# A minibinder against a carrier domain-containing protein

The binder covers a surface of strands, neighbouring loops and the edge of a helix on a carrier domain-containing protein from Chitinibacteraceae. Nonpolar side chains lie here among polar groups available for hydrogen bonding.

Target sequence: MASEAVGVQEAASSEALDEGVARFLGLGDTDAGVRIADIRAKAASELKRYGDDVIATLAQADITIPPAVQIRSGTHNGIEVVGEHAAREQIEALINGDTRLLKWFKEIEVLHEILRRAELRDSEELSNSQHFNLGLTSLGSIAFFSV

Starting binder, 68 residues: SESLAELEALLRRFREALRRKATSLEEPEEIFVEFLAEVKGMPISSKLRQLAYSFLWRDFQRAQARFQ

A model of the two together, with the target as the first chain:
């Protein structure tokens, strides 16, 4: 497993992903192996970029962070804002009405799913009761899985 | 087992920090980021780390909600 969570997974072992995962990511069938470290770096950079973009989008609509926002996959291929936020419905409408932001959220979710499966391989059962969450704060974004 | 105890102690410290120091919407975020960095550095399983993230997030949001 990766040696440290905070030092970020640059020290993590490299493992080549199978062809199915590489194809899903658009990396071609047999070109070069995709390493977990590459996925981790991509996931981190995309999380930061997405969080910054969403915060700017919300600001244009006069919705400020803080308070923080938790975003999760919702019904009908959209997102939902989890918990209490005064602008919850506005945030949902803004993101759900923007195909670019929805596709980008899904890409980030997939990247984190791949990392989760790689880290949970063989030792834990995949659970459909866990959901991907993206938390937005003014100091940065976080991705995590929870019920 | 020892890693679980360390995580529980960290979560107790986090909740106390939120209780003692949060006086605005911004302070919980600063405290959250600080403790998130601690969890990222802990030698714990991926499963425990995800659980810790969810607990940190939940308590953080509760603290912010007091000022909304």

At the start, the binder's second helix lies against target P66, T137, S138, L139 and I142. Its third helix runs from target E119 across F144 to A68 and P67. Nothing here is measured in a laboratory: both the structures and the effects of mutations come from a computational model. Each variant is made from, and compared with, the best design so far, called the current lead.

## S46→A

The binder mutation S46→A leaves predicted affinity about the same. Serine, in the third helix, hydrogen-bonds to target E119. Alanine lacks the hydroxyl but still touches that glutamate, which suggests that the bond contributes little. The starting design remains the current lead.

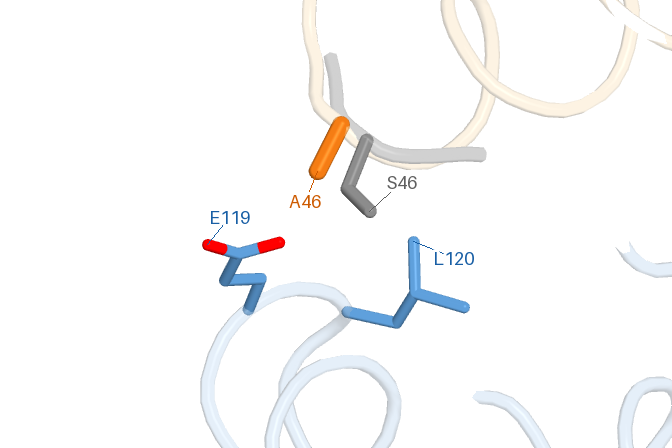
S46→A beside target E119 and L120, with the old side chain gray, the new one orange and target residues blue. Here and below, any dashes link polar atoms that lie close in one sampled model; the text follows the consensus of the predictions, so the two can differ.

## E29→Y and R49→F

Together, E29→Y and R49→F are predicted to impair binding severely. Binder E29 hydrogen-bonds to the side chain and backbone of target S138, whereas R49 only grazes target A5. Tyrosine may be unable to replace those bonds, but the variant cannot be placed reliably and neither mutation is isolated. Both are discarded.

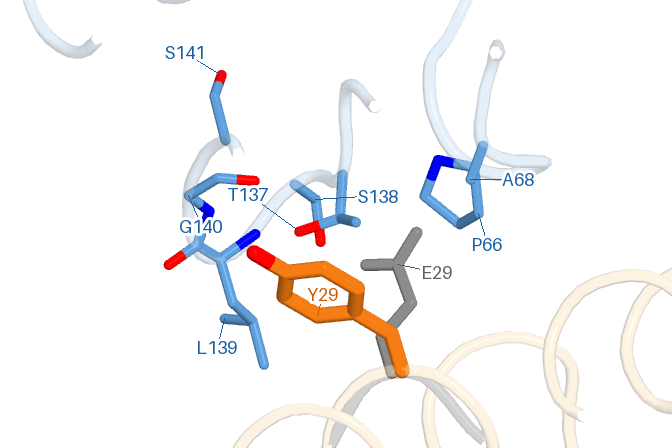
E29→Y, overlaid on the earlier pose, near target P66, T137, S138 and L139.

## K40→T

With K40→T, the design is much less likely to bind, by the model, and is set aside. The lysine scarcely reaches target A5, and no dependable placement emerges for the variant, so contacts do not explain the loss. Threonine's branching near the backbone may unsettle the binder's second helix.

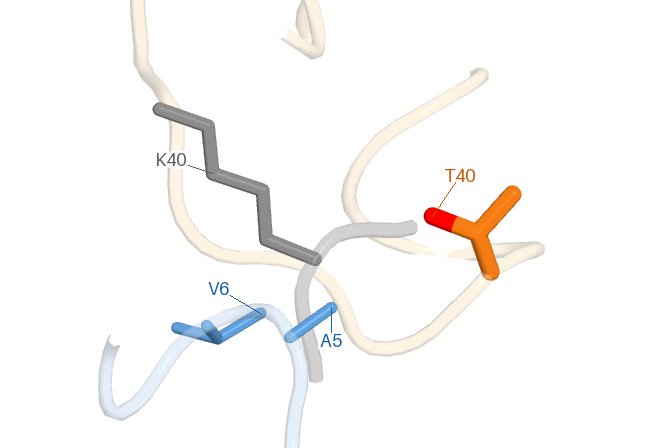
K40→T, overlaid on the earlier pose, near target A5 and V6.

## Q50→Y

Predicted affinity increases with Q50→Y. Glutamine rests on target F144 and hydrogen-bonds to the backbone of F145. Tyrosine lies against target R116, E119, L120 and F145 and hydrogen-bonds to E119.

A ring bridging the target's helix and strand apparently outweighs the losses: binder S46 gives up its bond to E119, and binder Y53 and S54 leave F144. This variant becomes the current lead.

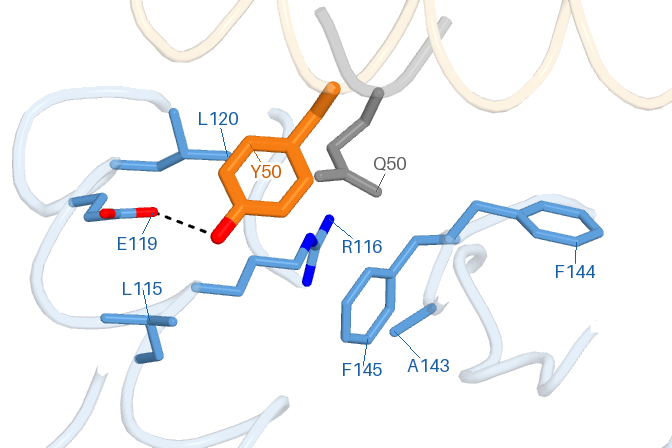
Q50→Y among target R116, E119, L120, F144 and F145.

## E29→Y and V33→Y

Combining E29→Y with V33→Y is expected to hurt greatly. In the current lead, E29 bonds to target S138, and both E29 and V33 touch target L139. The variant has no trustworthy bound arrangement and is dropped. A second setback involving Y29 casts suspicion on a bulky ring beside this loop, though V33→Y may contribute.

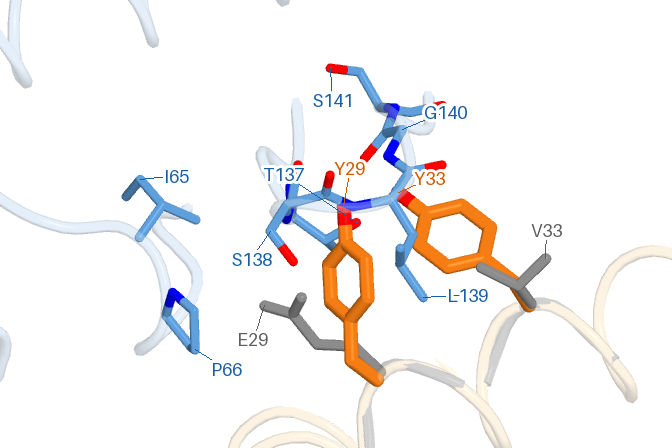
E29→Y and V33→Y, overlaid on the earlier pose, near target P66, S138 and L139.

## L25→K and E29→R

The pair L25→K and E29→R sharply decreases predicted affinity. Binder L25 offers a nonpolar surface to target P66 and P67, while binder E29 accepts hydrogen bonds from target S138. Positively charged side chains seem ill suited to either role, but the variant's placement is too uncertain to show new contacts. Neither mutation is kept.

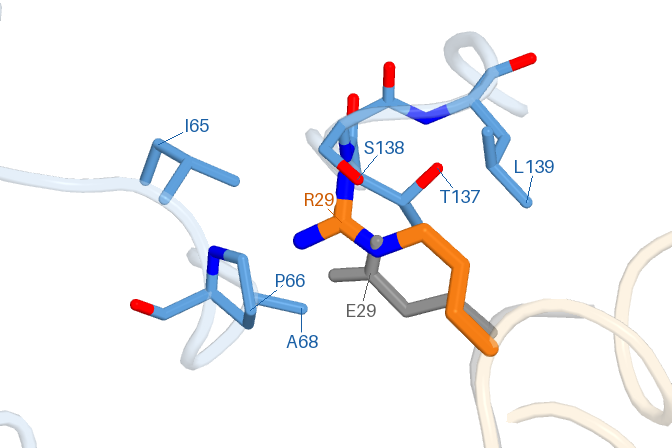
E29→R, overlaid on the earlier pose, near target P66, T137 and S138.

## Y50→F and Q68→F

By the model, Y50→F with Q68→F makes binding far less likely. Lacking the hydroxyl, binder F50 loses target E119 and L120, meets H112 and L115, and retains R116 and F145. Binder F68 touches target P67 as glutamine does, but binder L25 loses P67 and E26 loses P66. The missing hydrogen bond is a plausible cause, although the two effects cannot be separated. The current lead stands.

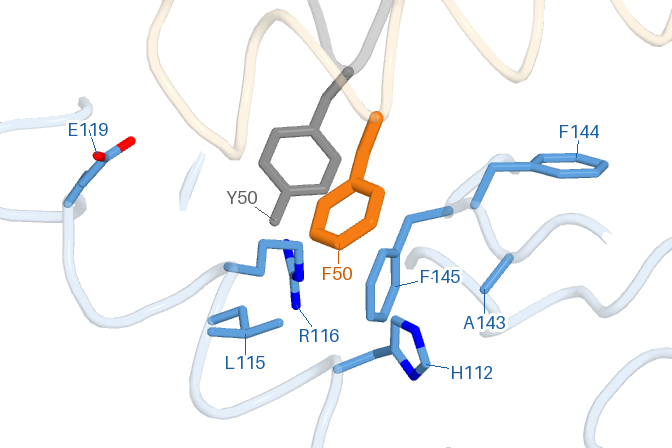
Y50→F among target H112, L115, R116, E119 and F145.

## Y50→E and Q64→V

Y50→E and Q64→V are jointly predicted to impair binding greatly. Binder E50 forms a salt bridge with target R116 but gives up tyrosine's other contacts. Valine loses glutamine's contact with target P67 and its bond to the A68 backbone, and binder L25, E26 and Q68 each lose a proline contact. One new charge pair apparently cannot offset losses at both ends of the interface, and the variant is dropped.

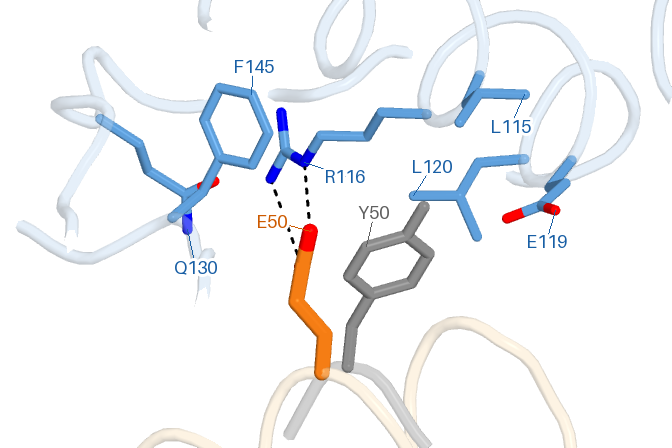
Y50→E near target R116, E119, L120 and F145.

## E29→D and Q61→G

Predicted affinity decreases when E29→D accompanies Q61→G, so neither is retained. Here the shorter aspartate touches only target L139, without bonds to S138. Glycine removes a faint contact with target A68 and Q70, while binder Q64 gains contact with A68. The lost bonds could matter, as could glycine's tendency to loosen a helix.

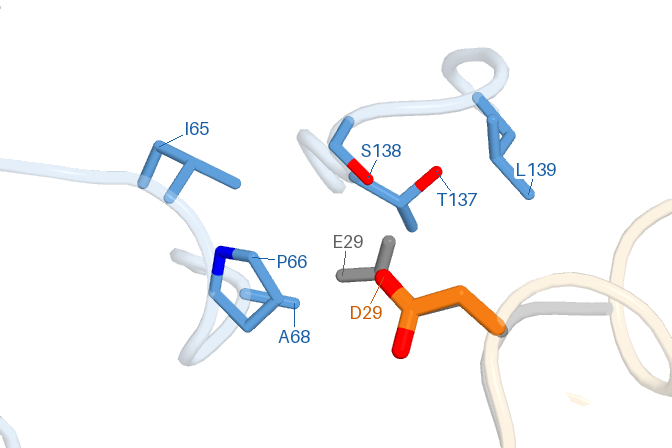
E29→D near target P66, T137, S138 and L139.

## S46→L

S46→L is expected to hurt badly. Leucine keeps serine's contact with target E119 and adds R116, and binder Y50, Y53 and S54 all gain contact with target F144. Yet Y50 loses target L120 and its hydrogen bond to E119. Since alanine is tolerated at 46, the likely problem is bulk that displaces the neighbouring tyrosine. Serine stays.

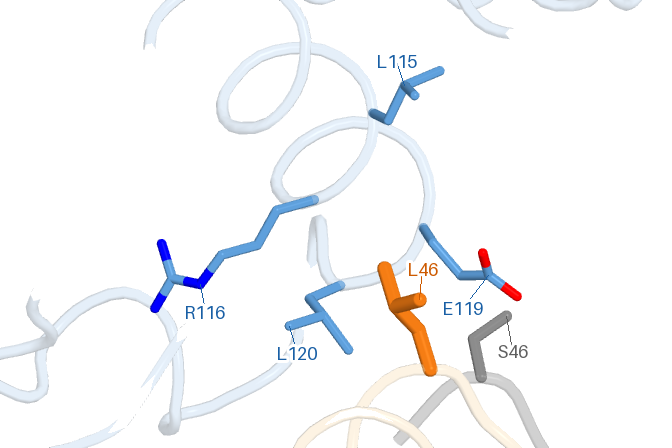
S46→L beside target L115, R116, E119 and L120.

## W57→F

The mutation W57→F is predicted to impair binding. Both rings touch target A68, V69, Q70, G135, T137, I142 and F144, but phenylalanine lacks the ring NH needed to hydrogen-bond to Q70. Among other shifts, the bond to target E119 passes from binder Y50 to S46, and binder E30 and F32 lose target L139 and T137, respectively. Tryptophan is retained; its breadth and its donor group probably help seat the binder.

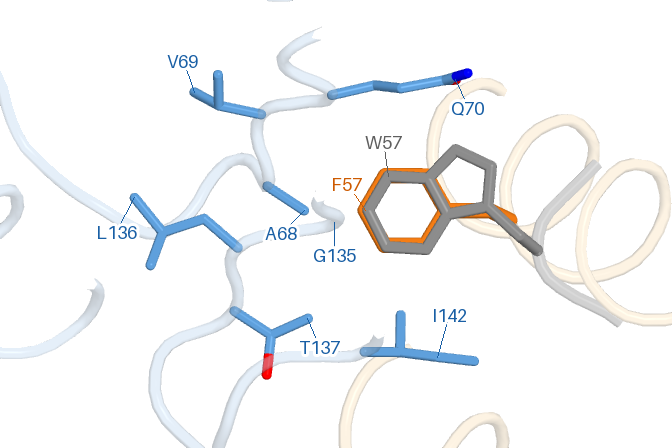
W57→F against target A68, V69, Q70, T137 and I142.

## Y50→W and F60→L

Y50→W with F60→L is predicted to improve binding. Binder W50 preserves the hydrogen bond to target E119 and the contacts with R116, L120 and F145, and adds L115 and F144. Binder L60 only brushes target A68 and T137, where phenylalanine makes firmer contact.

Elsewhere, binder E29 and S54 gain bonds to the backbones of target A68 and F145, respectively, while W57 loses target T137. A broader ring that still donates a hydrogen bond may explain the gain, but neither mutation can be credited alone. Both pass into the current lead.

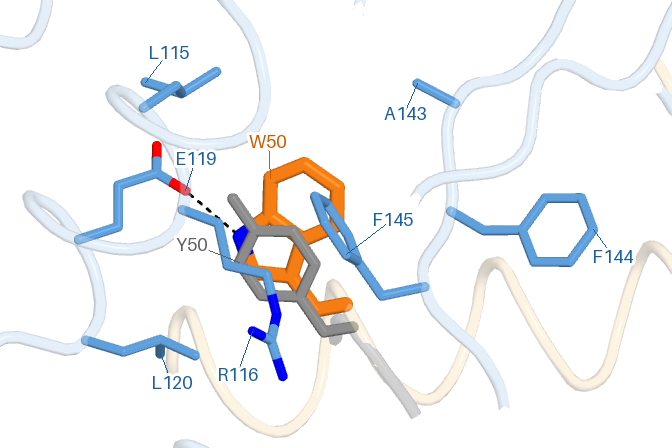
Y50→W among target L115, R116, E119, L120, F144 and F145.

## K47→L

Predicted affinity decreases steeply with K47→L, which is discarded. Lysine forms a salt bridge with target E125, whereas leucine finds no consistent partner. The binder shifts, its W50 leaves target L120, and the backbone bonds to target A68 and F145 from binder E29 and S54 disappear. This wider rearrangement may matter more than the salt bridge itself.

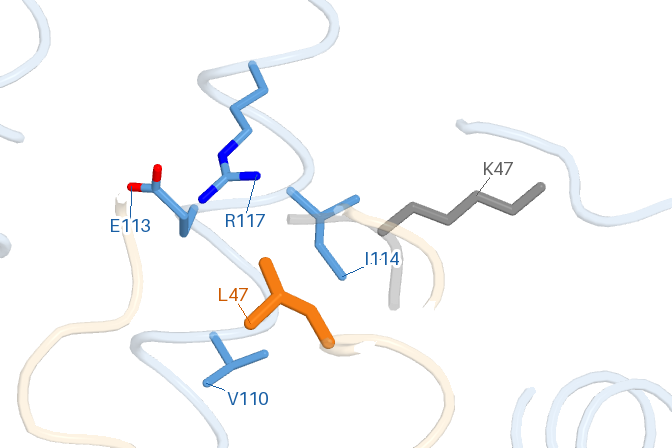
K47→L, with the old binder overlaid on the new pose, near target V110, E113, I114 and R117.

## E29→D

On its own, E29→D has little effect on predicted affinity. Aspartate keeps both bonds to target S138 and the contact with T137, losing P66 and the A68 bond but gaining L139. Either acid can evidently serve this loop. That points toward Q61→G in the earlier pair, although the surrounding design has since changed. The current lead keeps E29.

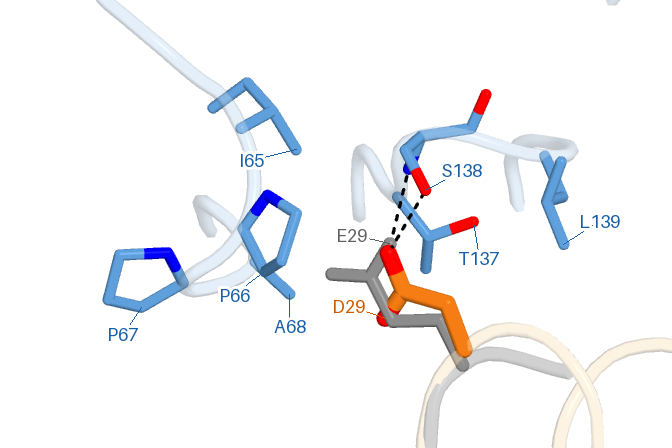
E29→D beside target A68, T137, S138 and L139.

## V33→A and S46→A

With V33→A and S46→A, the design is about as likely to bind as before, by the model. Binder A33 still touches target L139, and A46 still touches target E119. A methyl group seems sufficient at both sites, but neither mutation is carried forward.

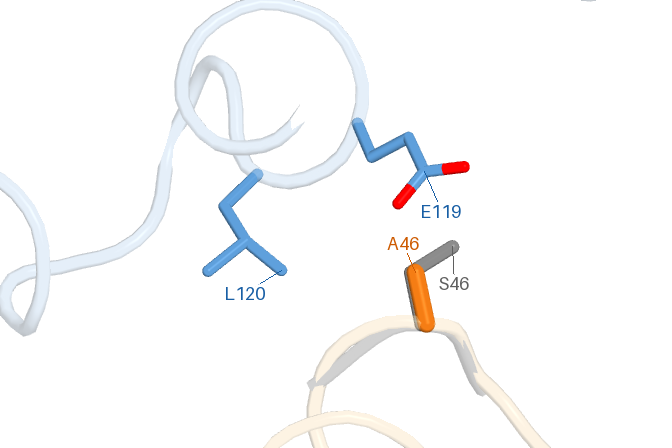
S46→A beside target E119 and L120.

## L25→M

L25→M is expected neither to help nor to hurt appreciably, and leucine stays. Methionine, also nonpolar, covers the same target prolines, P66 and P67. Binder Q68 loses P67, and binder K47 loses its salt bridge to target E125, which suggests that this bridge is not essential in itself.

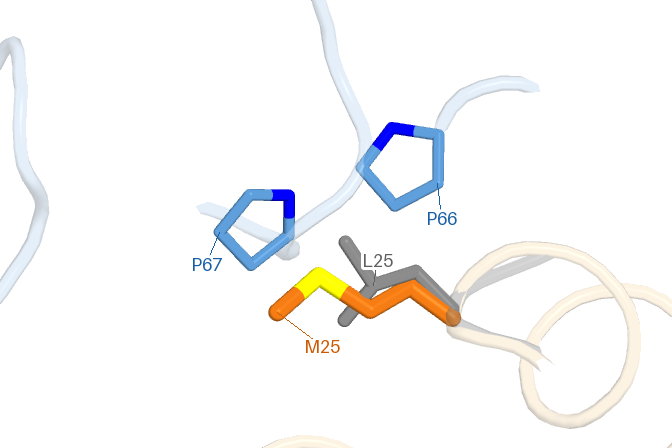
L25→M against target P66 and P67.

## S54→P

Predicted affinity holds roughly steady with S54→P. Proline trades serine's bond to the target F145 backbone for contact with F144. Binder W50 loses F144, while W57 regains target T137. These exchanges may balance, despite proline's usual cost in a helix. The current lead is unchanged.

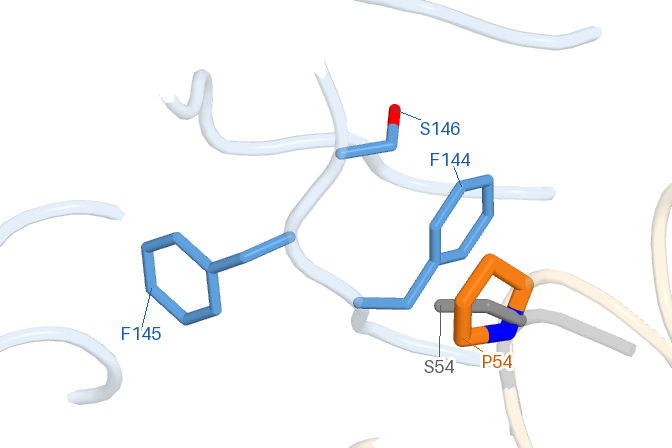
S54→P near target F144, F145 and S146.

## V33→A

V33→A alone makes no clear difference to predicted binding and is not adopted. Alanine reaches target L139 as valine does, so the extra bulk appears unnecessary. Binder K47 sits less closely against target E125, without evident cost.

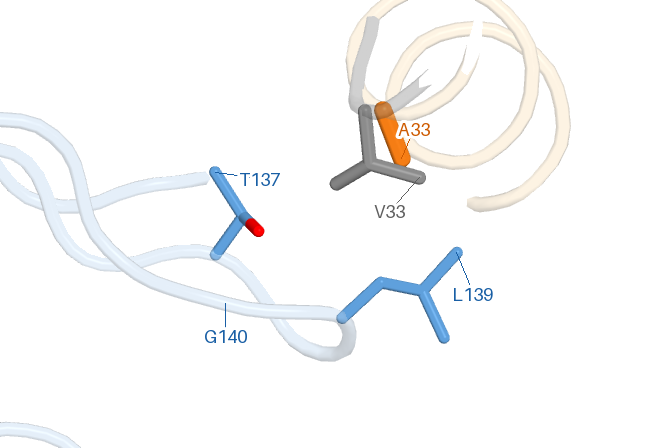
V33→A near target T137, L139 and G140.

## The final design and what the target wants

The best design overall carries Q50→W, reached by way of tyrosine, and F60→L. Its predicted binding is far better than that of the starting design, and its interface is modelled with confidence.

Final sequence: SESLAELEALLRRFREALRRKATSLEEPEEIFVEFLAEVKGMPISSKLRWLAYSFLWRDLQRAQARFQ

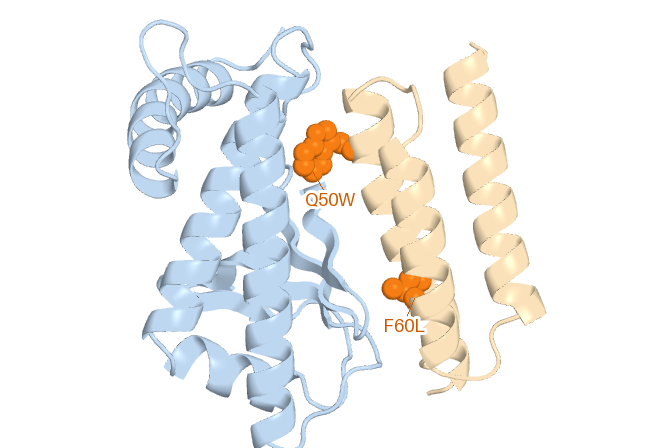
The final complex, with the target pale blue, the binder pale orange and the changed side chains, W50 and L60, as orange spheres.

The predictions favor two large aromatic side chains on the binder's third helix, each able to donate a hydrogen bond. At position 50, tyrosine or tryptophan spans the target's helix and strand and bonds to E119. At 57, tryptophan covers the target's strands and bonds to Q70. On the second helix, an acidic residue at 29 suits the side chain and backbone of target S138.

Around these anchors, the favored design keeps a nonpolar residue at 25 against the target's prolines, lysine at 47 near target E125, and glutamine at 64 bonded to the target A68 backbone. Binder position 46 is best kept small, while 33 tolerates alanine and 54 tolerates proline.

The predictions argue against leucine at 46 or 47, phenylalanine at 57, and threonine at 40, even though that last position hardly meets the target. Tyrosine or arginine at 29, phenylalanine or glutamate at 50, and glycine at 61 also look unfavorable, though they appear only in paired mutations. On this surface, added contact is expected to help most when it leaves the anchoring hydrogen bonds in place.